Client: The target is methylated-DNA--[protein]-cysteine S-methyltransferase.

Target sequence: MKIKIIKKTPFGQMAVIWFISCDSPRICRILLSKPEWDAEDQAFDIYPNLQVTSSEEIDGVATAIKSFLEGENVIFSLENVALEQCSSFQKSVLLAEYQIPRGSISTYQLIARHLGVEKGARAVGNALATNPFPIIIPCHRAIRSDGTIGGFQGGIGMKKALLKKEGIYFDQRGRILSPRFYYEKEICGNV

Starting antibody Fv: VH: QVQLQQWGAGLLKPSETLSLTCAVYGGSLDYSTLSWIRQPPGKGLEWIGEIFNYGILIYNPSLKSRVTMSVDTSKNQFSLKVSSVTAADTAVYFCARLDLLKLSDYVWGKGTTVTVSS VL: QSVLTQPPSASGTPGQRVSISCSGSSSNIGINGVWWYQQLPGTAPKLLIFNVKKRPSGVPDRFSGSKSGTSASLAISGLRSEDEADYYCAARDNSTHAWVFGTGTKVTVL

Modelled complex:
Amino acid sequence: MKIKIIKKTPFGQMAVIWFISCDSPRICRILLSKPEWDAEDQAFDIYPNLQVTSSEEIDGVATAIKSFLEGENVIFSLENVALEQCSSFQKSVLLAEYQIPRGSISTYQLIARHLGVEKGARAVGNALATNPFPIIIPCHRAIRSDGTIGGFQGGIGMKKALLKKEGIYFDQRGRILSPRFYYEKEICGNV
Amino acid sequence: QVQLQQWGAGLLKPSETLSLTCAVYGGSLDYSTLSWIRQPPGKGLEWIGEIFNYGILIYNPSLKSRVTMSVDTSKNQFSLKVSSVTAADTAVYFCARLDLLKLSDYVWGKGTTVTVSS
Amino acid sequence: QSVLTQPPSASGTPGQRVSISCSGSSSNIGINGVWWYQQLPGTAPKLLIFNVKKRPSGVPDRFSGSKSGTSASLAISGLRSEDEADYYCAARDNSTHAWVFGTGTKVTVL
Repeated sequence: MKIKIIKKTPFGQMAVIWFISCDSPRICRILLSKPEWDAEDQAFDIYPNLQVTSSEEIDGVATAIKSFLEGENVIFSLENVALEQCSSFQKSVLLAEYQIPRGSISTYQLIARHLGVEKGARAVGNALATNPFPIIIPCHRAIRSDGTIGGFQGGIGMKKALLKKEGIYFDQRGRILSPRFYYEKEICGNV
Repeated sequence: QVQLQQWGAGLLKPSETLSLTCAVYGGSLDYSTLSWIRQPPGKGLEWIGEIFNYGILIYNPSLKSRVTMSVDTSKNQFSLKVSSVTAADTAVYFCARLDLLKLSDYVWGKGTTVTVSS
Repeated sequence: QSVLTQPPSASGTPGQRVSISCSGSSSNIGINGVWWYQQLPGTAPKLLIFNVKKRPSGVPDRFSGSKSGTSASLAISGLRSEDEADYYCAARDNSTHAWVFGTGTKVTVL
């Protein structure tokens, strides 16, 4: 296992955990700093034998993550993302979340309904809470159906700040202001 | 190399249903956005709609009431139907596939000319 | 409704720089990246630029894109006769979740 550390972001350190498979770099985890726990310390607690190294591809992803955190409109490729390590259900949730564009949000319930899991809002929330690839798969763009923000791996403060950079605001009571939810309007004739 | 092959009826009468099919060769429907786009004679491009990987369907709002798209995963194919056609639906119709694993990999079919008689 | 506005034509002599504008709104170009397509006569459109300024493999670096506010631009430097085509911009519109295309620009090489 290898680690790329991103030291200077508006939200502290980030870490990209990766390995080589068939001569291709594969990202297996992205770690966000928490208020009390830096991403580097988290990484070495979870993976005691990490090699500090990078590649051209991993440097490109790290640069894209930093640009995104600075507020730039970045579209991430899934090429180096090891989605094969996820369960079938988690993979479907992560892909549905990936589709939510910058400046939009959805709810755990709307994502669950989209996936055909009628009462699956909690299961969707759990799958996003354990998302191995935050930022690349923008799990900060899902909230509770009552308009409250919900949790985030980098903390609620970071979630609010990321959403604010995307033009999404919350009132003093912690409820979304005038939302238009992605997946709220199904325009389809599914067969 | 991913390739798209498309087919369907090229000449329709008013009120008939346009039906087109697109087959994907050399690639999976997984990690794909599957689209239909049309171009009336001498005019620009008009997006009709898309199917995302797990059956998310998004339609152009101006066409929504008449358009149906579907996917057949067993045949690696996706389809377009436009009901109640008029002369305004005369166009070249393109299918397209965007690879979410490589966003620069966006392959279009060669187009199918559809003419709605007056 | 949601249409991105482009000039209907642009022209230049070989070796010149030609720029094509694309005007949108806060719900599309203002928040989303812009994609550019080249369409040669009688052919399907081909992706030229994605997400403002990124080029697919095989697209020459004389094609460049930029965005500012609710407007985008495609520039063709070192204009060649083979660049004579129609060019379309496109962006996602967040109010409808739909893709919208530009009106198209015919580039003529004199």

Consultant: All structures and binding changes here are computed from modelled interfaces, not measured.

Client: Numbering sequentially along each chain, what does heavy-chain Phe52Tyr do?

Consultant: The starting design, our initial reference, cannot be placed reliably on the target, so Phe52's partners are unknown. The variant ranks worse. Its placement is also uncertain, leaving the cost of the added hydroxyl unexplained.

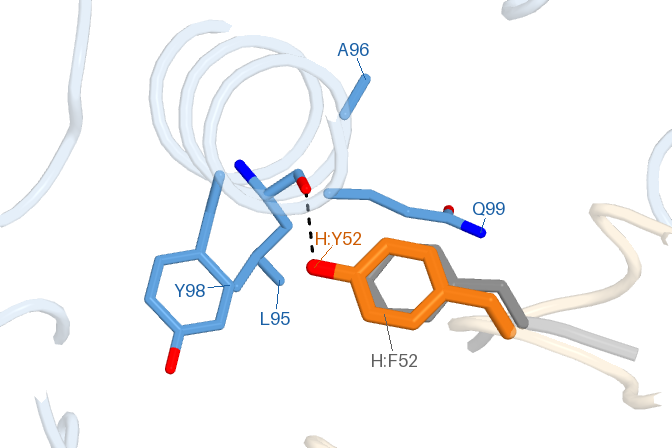
Heavy-chain Phe52Tyr, with the old side chain gray, the new one orange, and target Leu95, Ala96, Tyr98 and Gln99 blue. In every panel, a dashed line is a polar contact in that particular model; the text follows the consensus of the predictions, so the two can differ.

Client: And heavy-chain Leu101Val, in CDR-H3?

Consultant: Leu101 has no dependable contacts in the reference. The replacement is expected to reduce affinity. Valine is shorter and branches nearer the backbone, which might cost reach or strain the loop, but no reliable geometry shows this.

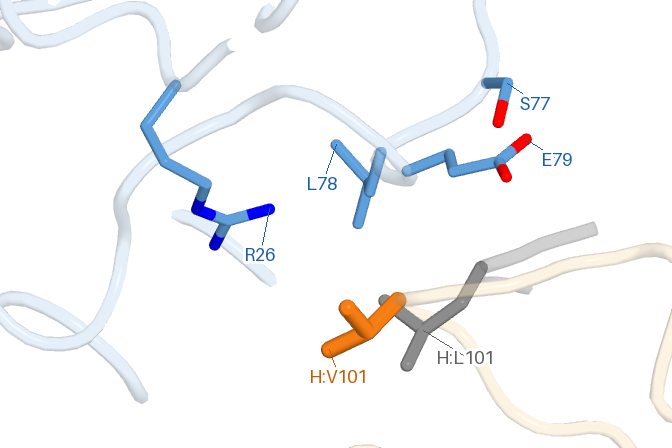
Heavy-chain Leu101Val with target Arg26, Ser77, Leu78 and Glu79.

Client: What about heavy-chain Ile56Gly/light-chain Ile31Ser?

Consultant: These isoleucines lie in CDR-H2 and CDR-L1, with partners unknown. The pair is inferior by the score. The binding mode stays unresolved, and this variant alone cannot say which lost side chain matters.

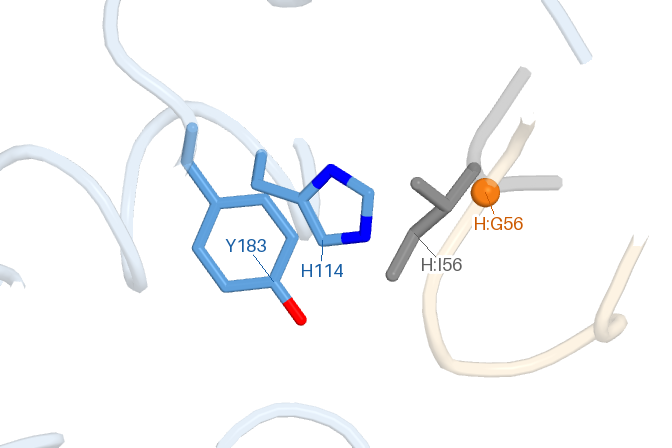
Heavy-chain Ile56Gly with target His114 and Tyr183.

Client: How does light-chain Ile31His fare?

Consultant: Again, the isoleucine's contacts cannot be assigned. Histidine is predicted to diminish binding. The complex remains ill-defined, though the position may prefer an aliphatic side chain to a polar ring.

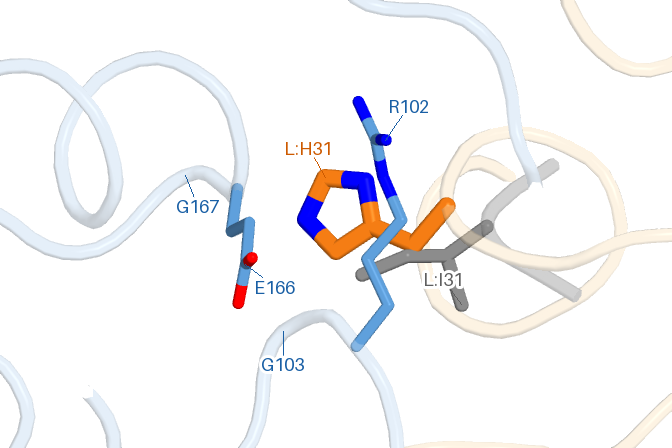
Light-chain Ile31His with target Arg102, Gly103, Glu166 and Gly167.

Client: And heavy-chain Ile56Gly by itself?

Consultant: Ile56 has no assignable partners in the reference. This variant ranks far better and becomes the reference. The antibody now has a credible placement, with Gly56 just grazing target His114. Glycine probably removes obstructive bulk or lets CDR-H2 bend differently. By implication, light-chain Ile31Ser cancels that benefit in the earlier pair.

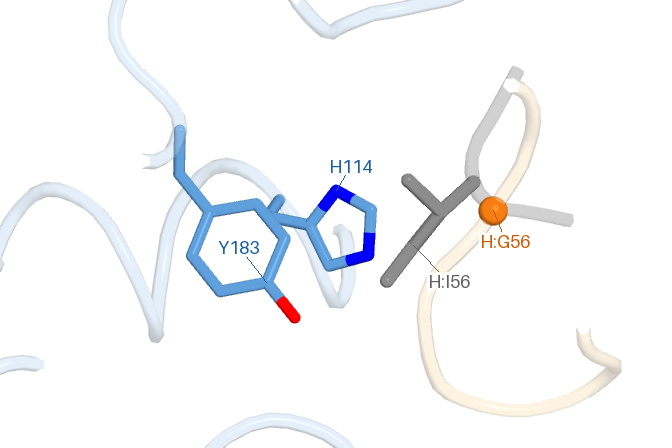
Heavy-chain Ile56Gly beside target His114 and Tyr183.

Client: What happens with heavy-chain Asp30Ser?

Consultant: Asp30, in CDR-H1, makes only marginal contact with target Lys91. Serine is predicted to destabilize the complex greatly, and the placement becomes unreliable. Losing a negative charge near lysine may contribute, but so faint a contact hardly explains the size of the effect.

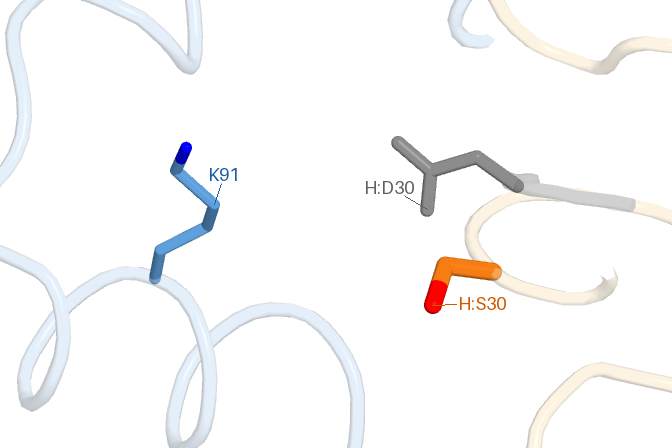
Heavy-chain Asp30Ser with target Lys91.

Client: And light-chain Arg92Lys, in CDR-L3?

Consultant: Arg92 rests against target Pro101. Lysine is expected to enhance affinity, and it joins the reference. It only brushes target Tyr182, so the contacts offer little explanation. Perhaps a slimmer positive group fits more easily than arginine's broad guanidinium.

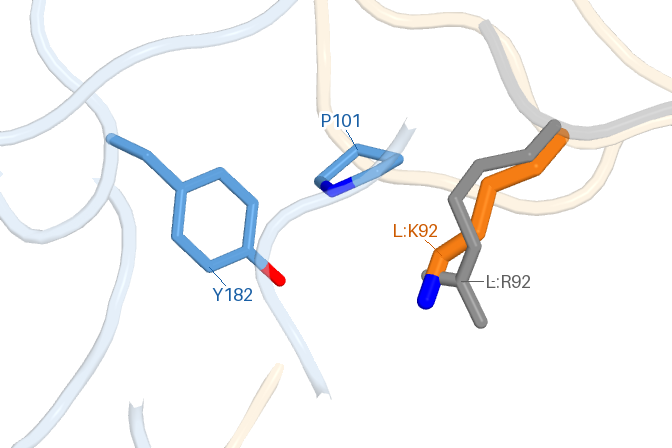
Light-chain Arg92Lys with target Pro101 and Tyr182.

Client: What does heavy-chain Phe52Trp do?

Consultant: In the current reference, this CDR-H2 phenylalanine lies against Leu95 and Gln99 on a target helix. Tryptophan ranks far worse. It meets target Tyr98 and Gln99 instead, while heavy-chain Tyr54 loses contact with target Ser92. Since tyrosine also fares worse here, the site may lack room for anything larger than phenylalanine.

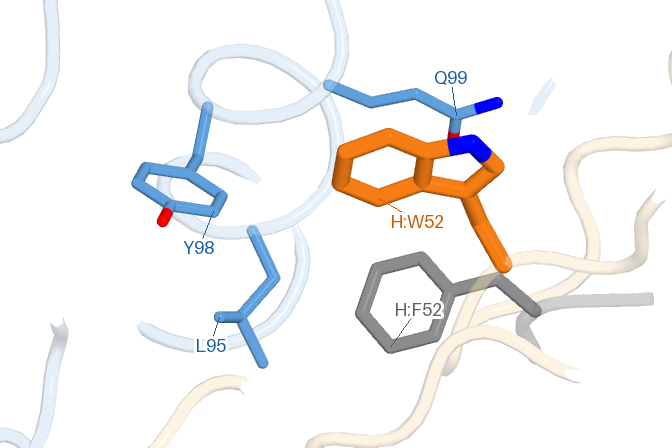
Heavy-chain Phe52Trp with target Leu95, Tyr98 and Gln99.

Client: How about light-chain His97Leu?

Consultant: His97, in CDR-L3, nestles against target Tyr182 and Ile187. The replacement is predicted to diminish binding sharply. No trustworthy arrangement remains, which suggests that leucine's hydrophobicity cannot substitute for a flat, polar ring.

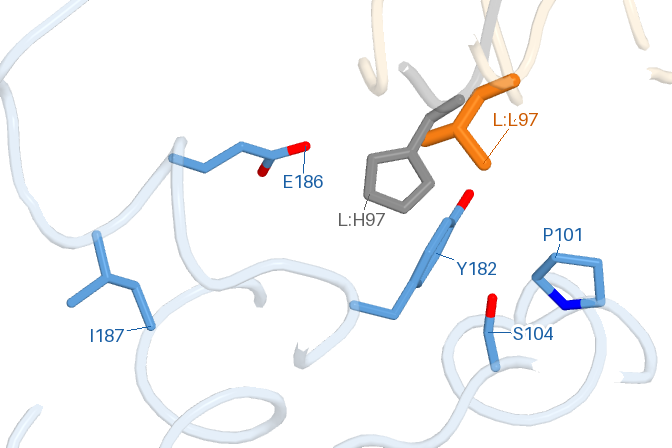
Light-chain His97Leu with target Pro101, Ser104, Tyr182, Glu186 and Ile187.

Client: And heavy-chain Tyr31His/light-chain Gly33Tyr?

Consultant: Tyr31, in CDR-H1, hydrogen-bonds to target Lys91 and leans on both it and Leu95. Gly33, in CDR-L1, scarcely reaches target Asn73. By the score, the variant is far inferior, and its contacts cannot be read reliably. Histidine may fall short of the helix, or the new tyrosine may crowd the interface, but the effects cannot be separated.

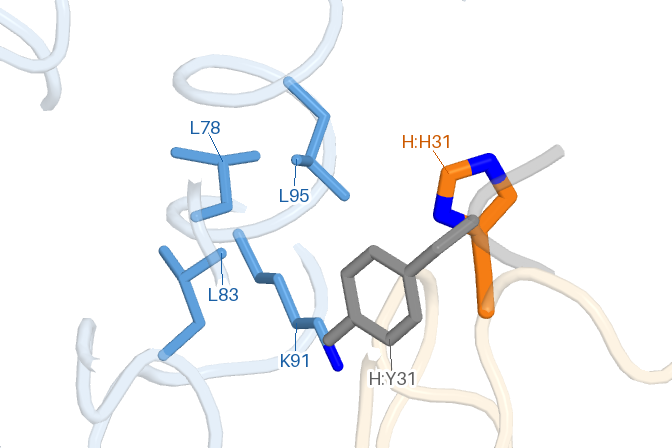
Heavy-chain Tyr31His with target Leu78, Leu83, Lys91 and Leu95.

Client: What comes of heavy-chain Ile58Arg/light-chain Asn94Gly?

Consultant: Ile58, in CDR-H2, sits against target Ile187, and Asn94, in CDR-L3, hydrogen-bonds to the backbone of target Arg102. Together the replacements are expected to reduce affinity substantially. Arg58 hydrogen-bonds to target Tyr182 and the Gln99 backbone, Gly94 merely skims Arg102, and the antibody shifts.

Light-chain Asn32 and Asn51 gain hydrogen bonds to target Asn73 and the Ile75 backbone, respectively, and light-chain His97 trades target Tyr182 for Pro101. Packing is lost between heavy-chain Tyr31 and target Lys91, and between light-chain Ile31 and target Arg102. The new hydrogen bonds apparently cannot repay the disturbed fit, though neither replacement can be blamed alone.

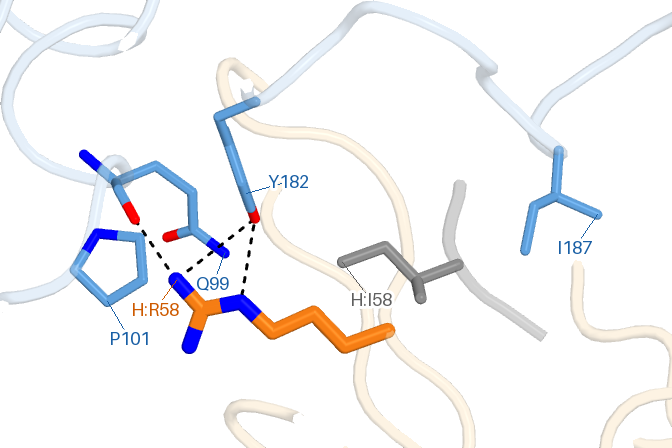
Heavy-chain Ile58Arg with target Gln99, Pro101, Tyr182 and Ile187.

Client: And heavy-chain Tyr54Asp?

Consultant: This CDR-H2 tyrosine covers target Ser92 and Leu95, while its backbone hydrogen-bonds to target His114. Aspartate is predicted to destabilize the complex severely, leaving no dependable binding mode. A short, charged side chain probably cannot replace the ring's broad contact with the helix.

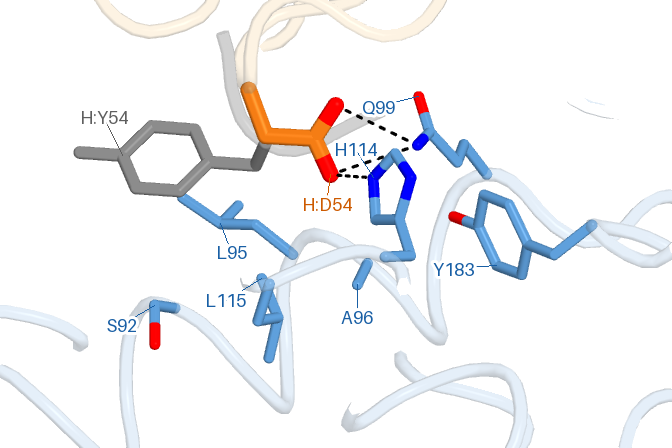
Heavy-chain Tyr54Asp with target residues including Ser92, Leu95, Ala96 and His114.

Client: What about heavy-chain Asn53Asp/light-chain Gly33Val?

Consultant: Asn53, in CDR-H2, has a glancing contact with target Val191, as Gly33 does with target Asn73. The pair is predicted to boost binding greatly, and both enter the reference. Asp53 now presses against target Leu95, and Val33 against target Asn73 and Ile75.

Heavy-chain Thr33 gains a hydrogen bond to target Gln99, while heavy-chain Phe52 and Tyr54 gain packing with target His114 and Ala96, respectively. Heavy-chain Tyr31 and Phe52 release Leu95, and Tyr54 loses its backbone bond to His114. Valine plausibly fills a gap while CDR-H2 resettles, but the credit belongs to the pair.

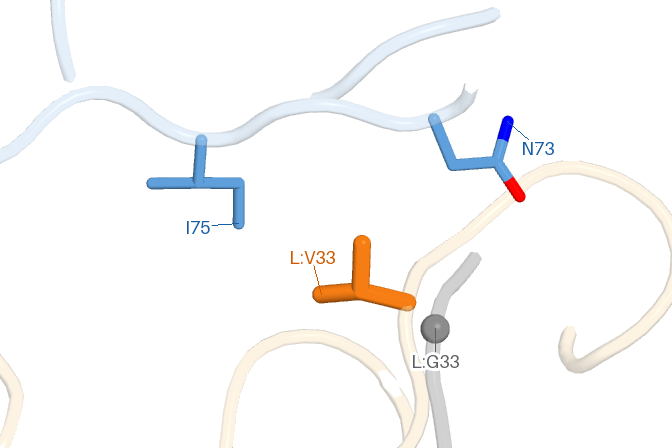
Light-chain Gly33Val with target Asn73 and Ile75.

Client: And light-chain Thr96Val?

Consultant: Thr96, in CDR-L3, lightly contacts target Ile187. The variant ranks about the same, so the reference keeps threonine. Val96 just reaches target Arg180, and light-chain Lys92 moves its hydrogen bond from target Tyr182 to the Gln99 backbone. This peripheral position seems to tolerate either similarly shaped residue.

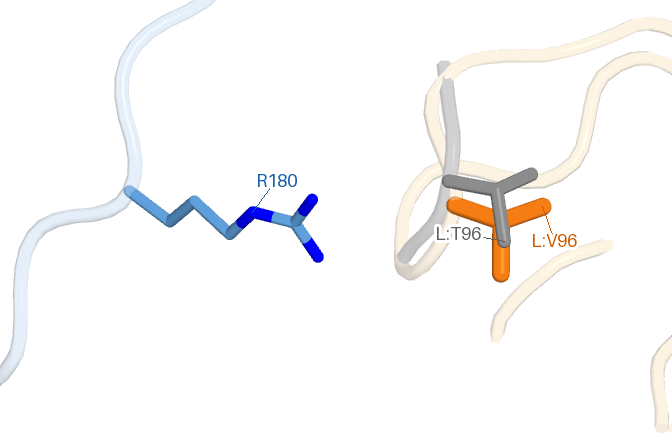
Light-chain Thr96Val with target Arg180.

Client: Which design ranks best overall?

Consultant: The one carrying heavy-chain Asn53Asp/Ile56Gly and light-chain Gly33Val/Arg92Lys. It ranks far better than the start, and its interface is predicted with confidence.

Its sequence: VH: QVQLQQWGAGLLKPSETLSLTCAVYGGSLDYSTLSWIRQPPGKGLEWIGEIFDYGGLIYNPSLKSRVTMSVDTSKNQFSLKVSSVTAADTAVYFCARLDLLKLSDYVWGKGTTVTVSS VL: QSVLTQPPSASGTPGQRVSISCSGSSSNIGINVVWWYQQLPGTAPKLLIFNVKKRPSGVPDRFSGSKSGTSASLAISGLRSEDEADYYCAAKDNSTHAWVFGTGTKVTVL

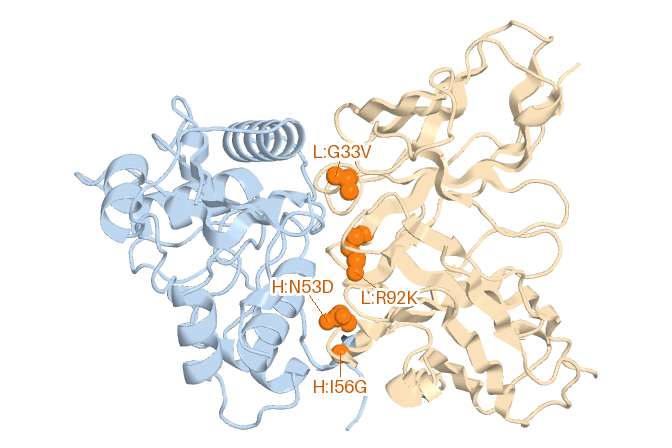
The whole final complex, with the target pale blue, the binder pale orange and side chains that differ from the start as orange spheres.

Client: So what does this target want from a binder?

Consultant: The predictions favor aromatic side chains against the target's helical surface around Lys91, Leu95, Gln99 and His114. That means phenylalanine at heavy-chain 52, tyrosine at 54 and, less certainly, tyrosine at 31. Nearby, they favor glycine at heavy-chain 56 and aspartate at 30.

In the light chain, they favor Ile31 against target Arg102, Lys92 beside target Pro101 and Tyr182, and His97 against target Tyr182 and Ile187. Light-chain Val33 and heavy-chain Asp53 are supported only as a pair, as is keeping heavy-chain Ile58 with light-chain Asn94.

The modelled interface also pairs backbones, joining heavy-chain Leu100 and Leu101 to target Leu78 and Glu79, and heavy-chain Tyr59 to target Ile187. Heavy-chain Lys102 adds a salt bridge to target Glu79. Of these positions only 101 is varied, and leucine is preferred to valine.

The predictions argue against larger rings at heavy-chain 52, aspartate at 54, isoleucine's bulk at 56 and serine at 30, and against serine or histidine at light-chain 31 and leucine at 97. Overall, they favor preserving close packing over adding hydrogen bonds at its expense.